# Mutating a minibinder against ADP-ribosylation factor-like protein 15

The target is ADP-ribosylation factor-like protein 15 from Pongo abelii: MSDLRMTEAFLYMDYLCFRALCCKGPPPARPEYDLVCIGLTGSGKTSLLSKLCSESPDNVVSTTGFSIKAVPFQNAILNVKELGGADNIRKYWSRYYQGSQGVIFVLDSASSEDDLEAARNELHSALQHPQLCTLPFLILANHQDKPAARSVQEIKKYFELEPLARGKRWILQPCSLDDMDALKDSFSQLINLLEEKDHEAIRM

The starting binder has 69 residues: DEKEEKKELLITNYLTNTFPLSMKASKILKKFMEEGEIDEEAEEEFLIEISIIRKNTKEFIKSMNELLQ

The binder's two helices cover a broad site. On one side, a target helix offers aromatic rings (Tyr12, Tyr15, Phe18) among charges (Glu8, Asp14, Arg19). On the other, target strands mix nonpolar residues (Phe66, Ile68, Ala70, Pro72) with Glu32, Asp34 and Lys81.

Nothing here is measured; every structure and outcome is a prediction. Each design is built on the running best, initially the starting binder.

## Lysine for Leu47, tryptophan for Phe60

The predicted outcome of lysine in place of Leu47 and tryptophan in place of Phe60 is a loss of binding. Both sit on helix 2, where Leu47 rests against target Tyr15 and Pro27, and Phe60 against target Met1 and Leu4. The variant cannot be placed reliably, perhaps because of charge in a nonpolar spot or the bulkier ring. Neither mutation is kept.

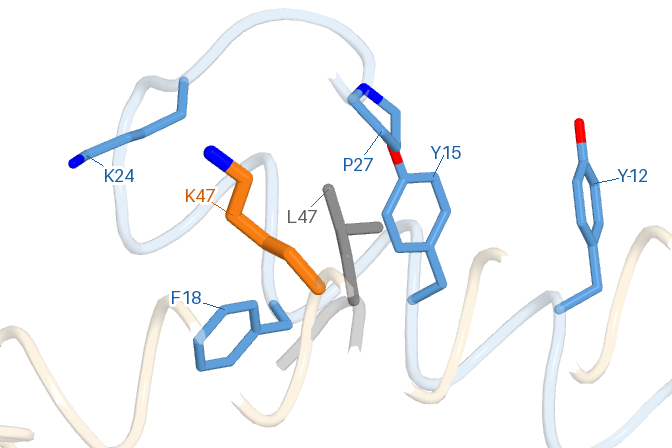
Lysine (orange) replaces binder Leu47 (gray) near target Tyr12, Tyr15 and Pro27 (blue). Only one of the repeated predictions is pictured each time, with dashes for its possible hydrogen bonds; a bond that most other predictions lack is treated as absent in the text.

## Leucine for Lys6, phenylalanine for Glu49

So here's the deal with leucine in place of Lys6 and phenylalanine in place of Glu49: predicted binding is about the same. On helix 1, Leu6 trades an unfavorable approach to target Arg95 for contact with target Tyr92. Position 49 has no steady partner either way. Binder Glu2 gains a salt bridge to target Lys91, but binder Asn13 and Phe46 lose contacts, so the effects may cancel. The starting binder stays.

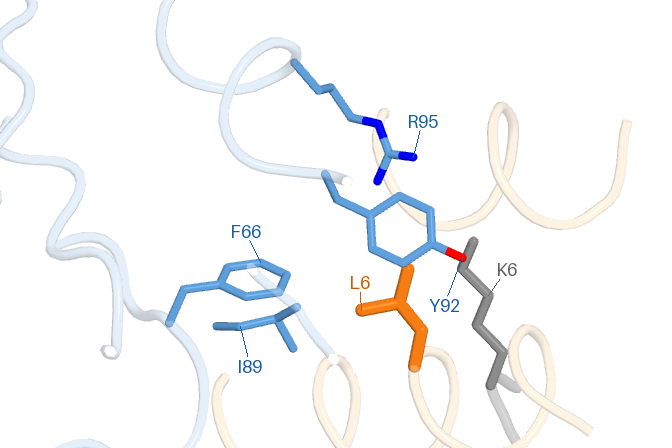
Leucine replaces binder Lys6 near target Tyr92 and Arg95.

## Isoleucine for Phe46, phenylalanine for Glu59

It seems that isoleucine in place of Phe46, with phenylalanine in place of Glu59, is unfavorable to predicted binding. On helix 2, Phe46 nestles among target Leu11, Tyr12 and Tyr15, while Glu59 forms a salt bridge with target Lys81. The variant's position is uncertain, and losing either the ring or the charge could be responsible. Both mutations are dropped.

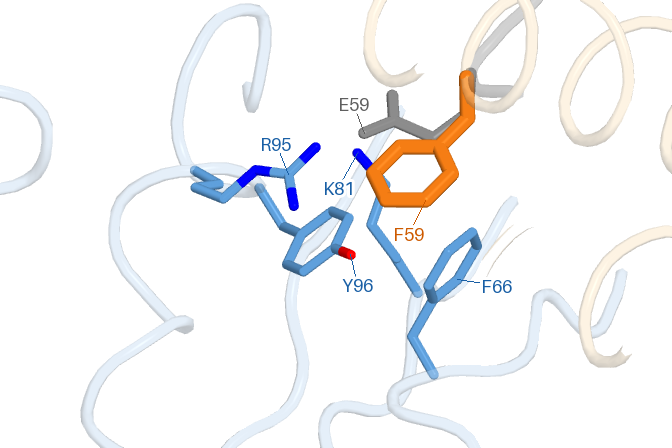
Phenylalanine replaces binder Glu59, overlaid on the earlier pose beside target Phe66, Lys81 and Tyr96.

## Threonine for Asn13, tyrosine for Ile52

With threonine in place of Asn13 and tyrosine in place of Ile52, the binder is predicted to prove inferior. Asn13 on helix 1 hydrogen-bonds to target Thr64, and Ile52 on helix 2 lies against target Lys69 and Ala70. No dependable arrangement emerges; threonine may be too short, or tyrosine too large. Neither carries forward.

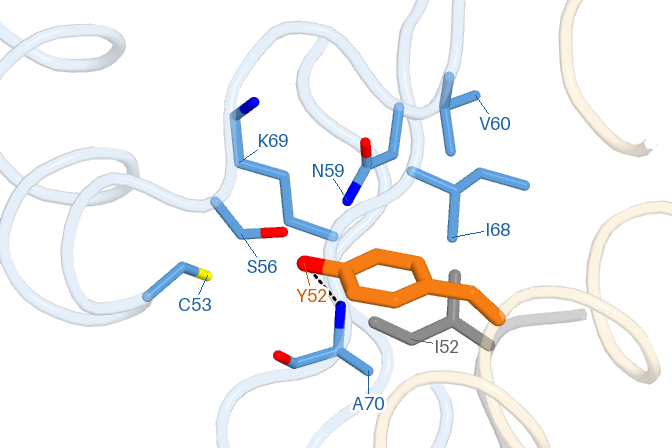
Tyrosine replaces binder Ile52 near target Ile68, Lys69 and Ala70.

## Valine for Phe46, lysine for Ser51

Once valine stands in place of Phe46 and lysine in place of Ser51, binding is expected to decrease relative to the running best. Valine removes the ring that meets the target's tyrosines, and lysine displaces a small residue hydrogen-bonded to target Glu32. Although lysine's charge complements that acid, its length may not fit. With no trustworthy model of the complex, that remains a guess. The pair is discarded.

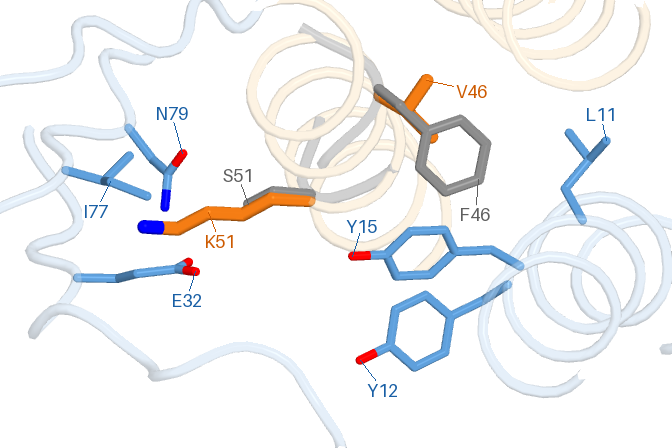
Lysine replaces binder Ser51 and valine replaces Phe46, overlaid on the earlier pose near target Tyr12, Tyr15, Glu32 and Asn79.

## Histidine for Glu43, arginine for Asn56

As long as it has histidine in place of Glu43 and arginine in place of Asn56, the binder is predicted to underperform the running best. Early in helix 2, Glu43 hydrogen-bonds to target Tyr15 and pairs with target Arg19, whereas Asn56 only grazes target Ile68. Losing the acid is a plausible cause, but the variant has no clear placement and arginine could contribute. Neither is retained.

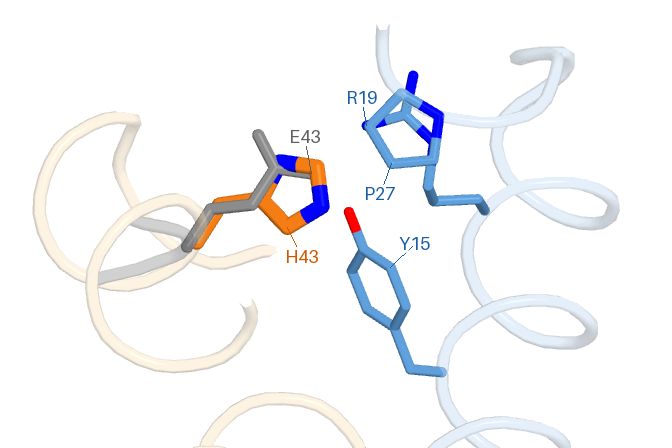
Histidine replaces binder Glu43, overlaid on the earlier pose beside target Tyr15 and Arg19.

## Lysine for Met33 and Glu49

The predicted outcome of lysine in place of both Met33 and Glu49 is a large improvement in binding. On helix 1, Lys33 preserves methionine's contact with target Phe18 and adds a salt bridge to target Asp14. Lysine suits a ring beside an acid, since it has a nonpolar stem and a positive tip.

Lys49 finds no steady partner here, though its reversed charge could act at a distance, so the credit cannot be divided. Elsewhere, binder Leu47 gains contact with target Tyr12, while binder Asn13 loses its hydrogen bond. This becomes the running best.

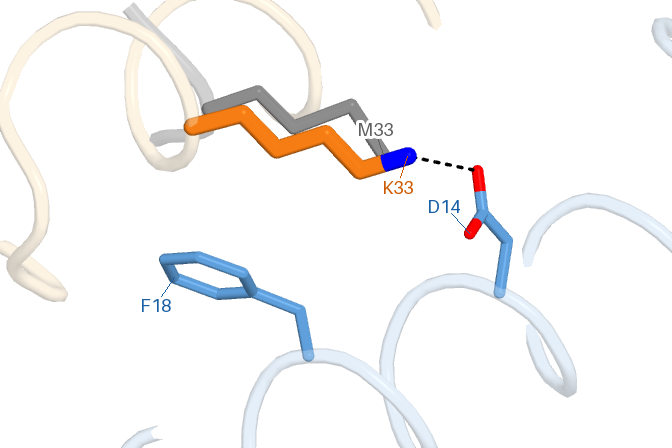
Lysine replaces binder Met33 beside target Asp14 and Phe18.

## Lysine for Glu44, leucine for Ile50

Here's the deal with lysine in place of Glu44 and leucine in place of Ile50: predicted binding is far worse. On helix 2, Glu44 forms a salt bridge with target Arg30 and touches target Pro72, while Lys44 merely brushes the arginine. Leu50 keeps isoleucine's contacts with target Glu8 and Leu11 and adds Tyr12, making the charge reversal the likelier culprit. Both are dropped.

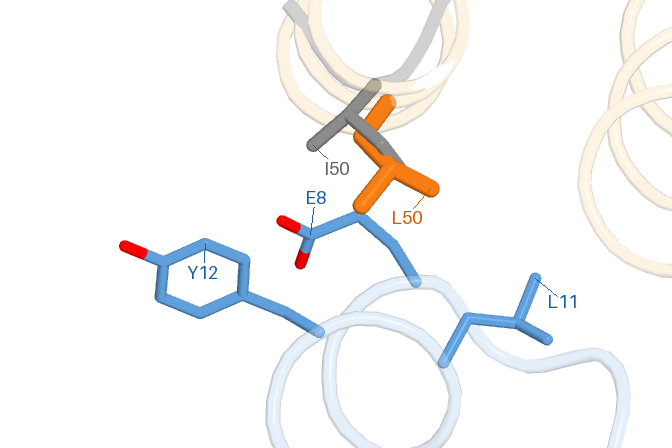
Leucine replaces binder Ile50 near target Glu8, Leu11 and Tyr12.

## Methionine for Phe32, valine for Arg54

Methionine in place of Phe32, with valine in place of Arg54, seems highly unfavorable to predicted binding. Phe32 on helix 1 meets target Phe18, and Arg54 on helix 2 forms a salt bridge with target Glu8. The variant finds no convincing fit, possibly because it gives up both aromatic packing and charge pairing. The running best stands.

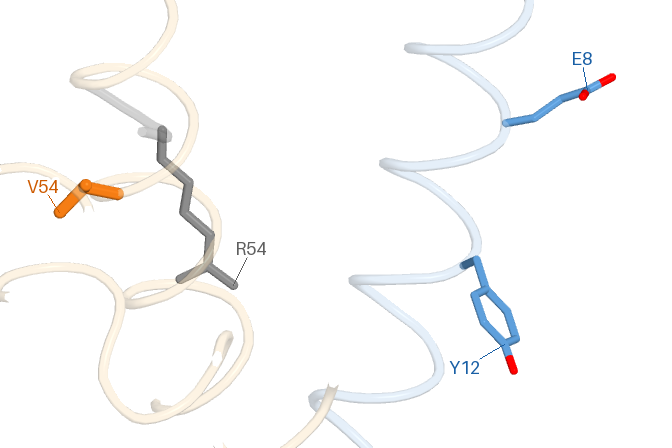
Valine replaces binder Arg54 near target Glu8 and Tyr12.

## Glutamine for Lys33, arginine for Glu44

With glutamine in place of Lys33 and arginine in place of Glu44, the binder is predicted to prove far inferior. Its position is unresolved, but glutamine cannot keep the salt bridge to target Asp14, and arginine would face the like charge of target Arg30. This again suggests that position 44 prefers an acid, without isolating it. Neither is kept.

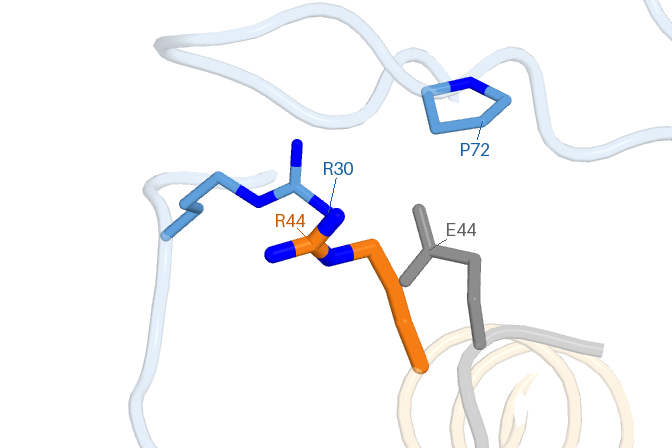
Arginine replaces binder Glu44 near target Arg30 and Pro72.

## Glutamate for Ile52, tyrosine for Asn56

Once glutamate is in place of Ile52 and tyrosine in place of Asn56, binding is expected to increase. Where asparagine only skims target Ile68, Tyr56 lies along target Phe66, Ser67 and Ile68 and hydrogen-bonds to the Ile68 backbone. Glu52 retains contact with target Lys69 and Ala70 and adds a hydrogen bond to the Ala70 backbone. Engaging this strand's main chain may outweigh Glu52's closeness to negatively charged target Glu55. Both mutations join the running best.

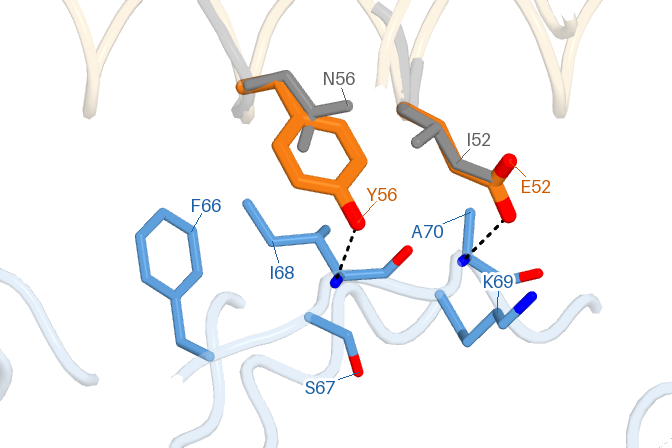
Glutamate replaces binder Ile52 and tyrosine replaces Asn56, along target Phe66 through Ala70.

## Alanine for Ser26, isoleucine for Tyr56

As long as it has alanine in place of Ser26 and isoleucine in place of Tyr56, the binder is predicted to track the running best closely. Either small residue at 26, on helix 1, touches target Met6, which binder Ser22 now also reaches. Ile56 keeps only the packing against target Ile68, so tyrosine's backbone bond may be dispensable, or its loss compensated. Ser26 and Tyr56 stay.

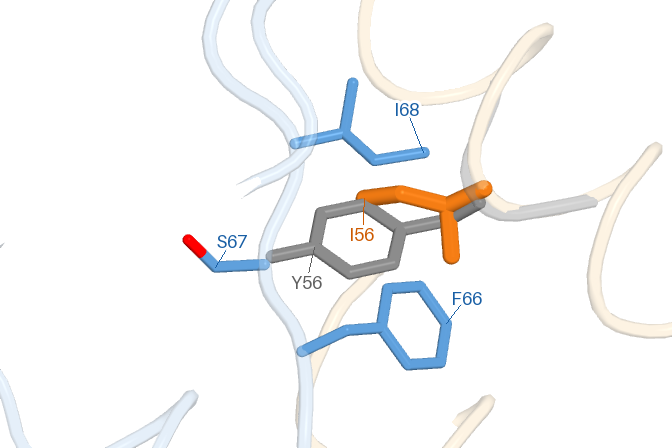
Isoleucine replaces binder Tyr56 beside target Phe66, Ser67 and Ile68.

## Leucine for Lys33, lysine for Ser51

The predicted outcome of leucine in place of Lys33 and lysine in place of Ser51 is a large loss of binding. Leucine cannot pair with target Asp14, and lysine may crowd the spot where Ser51 now hydrogen-bonds to target Glu32 and Asn79. The modelled complex is too uncertain to tell which matters more. Both are discarded.

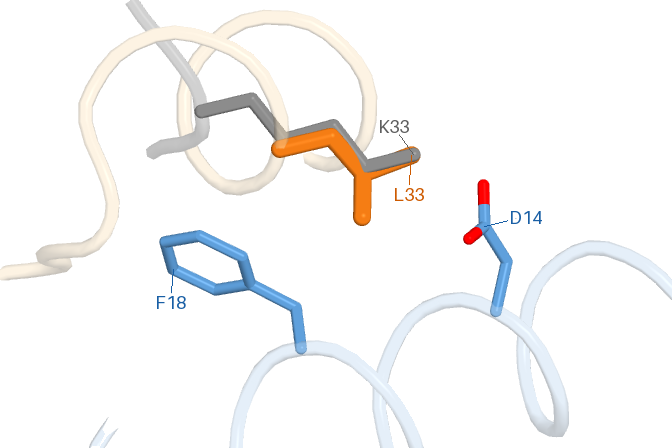
Leucine replaces binder Lys33, overlaid on the earlier pose beside target Asp14 and Phe18.

## Lysine for Thr16, methionine for Ile48

So here's the deal with lysine in place of Thr16 and methionine in place of Ile48: predicted binding is better. On helix 2, Met48 keeps contact with target Ala70 and Pro72 and extends to Ile77. On helix 1, Thr16 has no steady partner and Lys16 scarcely reaches target Thr63. Methionine's longer, flexible chain is the more apparent explanation, though binder Glu59 also shifts its packing from target Lys81 to Tyr96. Both mutations carry forward.

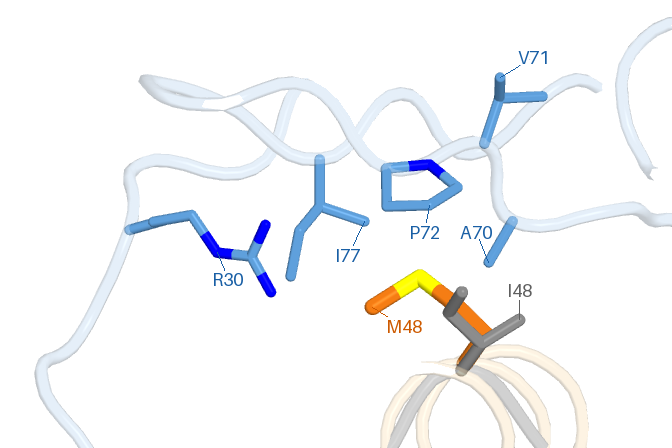
Methionine replaces binder Ile48 near target Ala70, Pro72 and Ile77.

## Valine for Asn17, tyrosine for Gly36

It seems that valine in place of Asn17, with tyrosine in place of Gly36, is strongly unfavorable to predicted binding. Asn17 on helix 1 only brushes target Val60 and Thr64, as Gly36 in the loop does target Phe18 and Cys22. Such light contacts don't explain the loss, and the variant cannot be positioned with confidence. The loop may need glycine's backbone freedom. Neither mutation is kept.

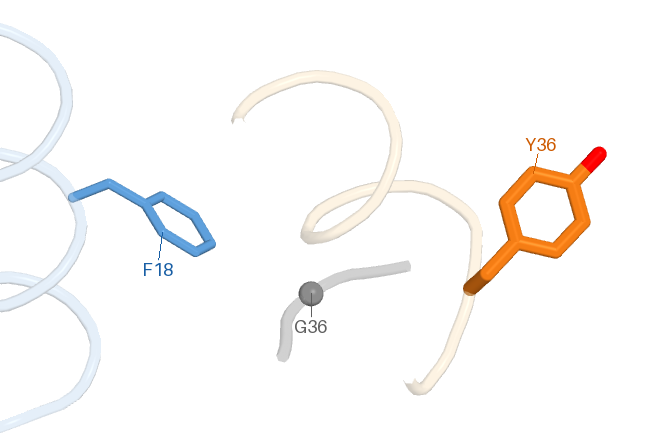
Tyrosine replaces binder Gly36, overlaid on the earlier pose near target Phe18.

## The resulting binder

The overall best carries Lys16, Lys33, Met48, Lys49, Glu52 and Tyr56, and is predicted to bind far better than the start: DEKEEKKELLITNYLKNTFPLSMKASKILKKFKEEGEIDEEAEEEFLMKISEIRKYTKEFIKSMNELLQ

Its interface is modelled with confidence, and binder Lys49 now forms a salt bridge with target Glu55.

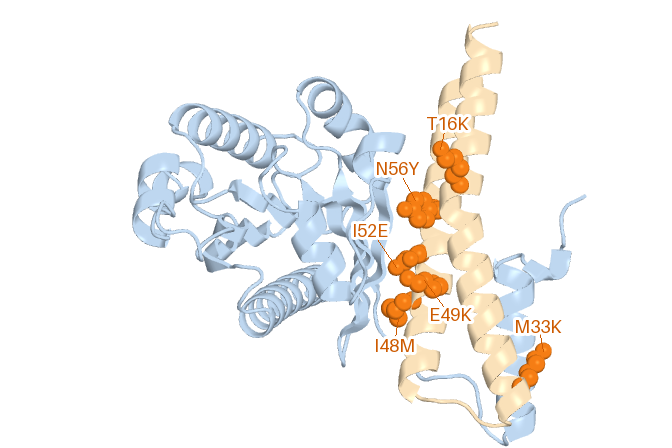
The final complex shows the target in pale blue, the binder in pale orange and the mutated side chains as orange spheres.

## What this target wants

Mutations come in pairs throughout, so preferences at single positions are inferences. Against the target's aromatic helix, the predictions favor rings at binder positions 32 and 46, a nonpolar residue at 47, and lysine at 33 to reach both target Phe18 and Asp14. Along the target's strands, they favor methionine at binder position 48, a small hydrogen-bonding residue at 51, and glutamate at 52 together with tyrosine or isoleucine at 56.

They also favor matched charges: binder Glu43, Glu44, Arg54 and Glu59 opposite target Arg19, Arg30, Glu8 and Lys81, respectively. They argue against a positive charge at binder position 44, lysine at 51, a smaller side chain at 46 or a neutral one at 33, and against combining valine at 17 with tyrosine at 36.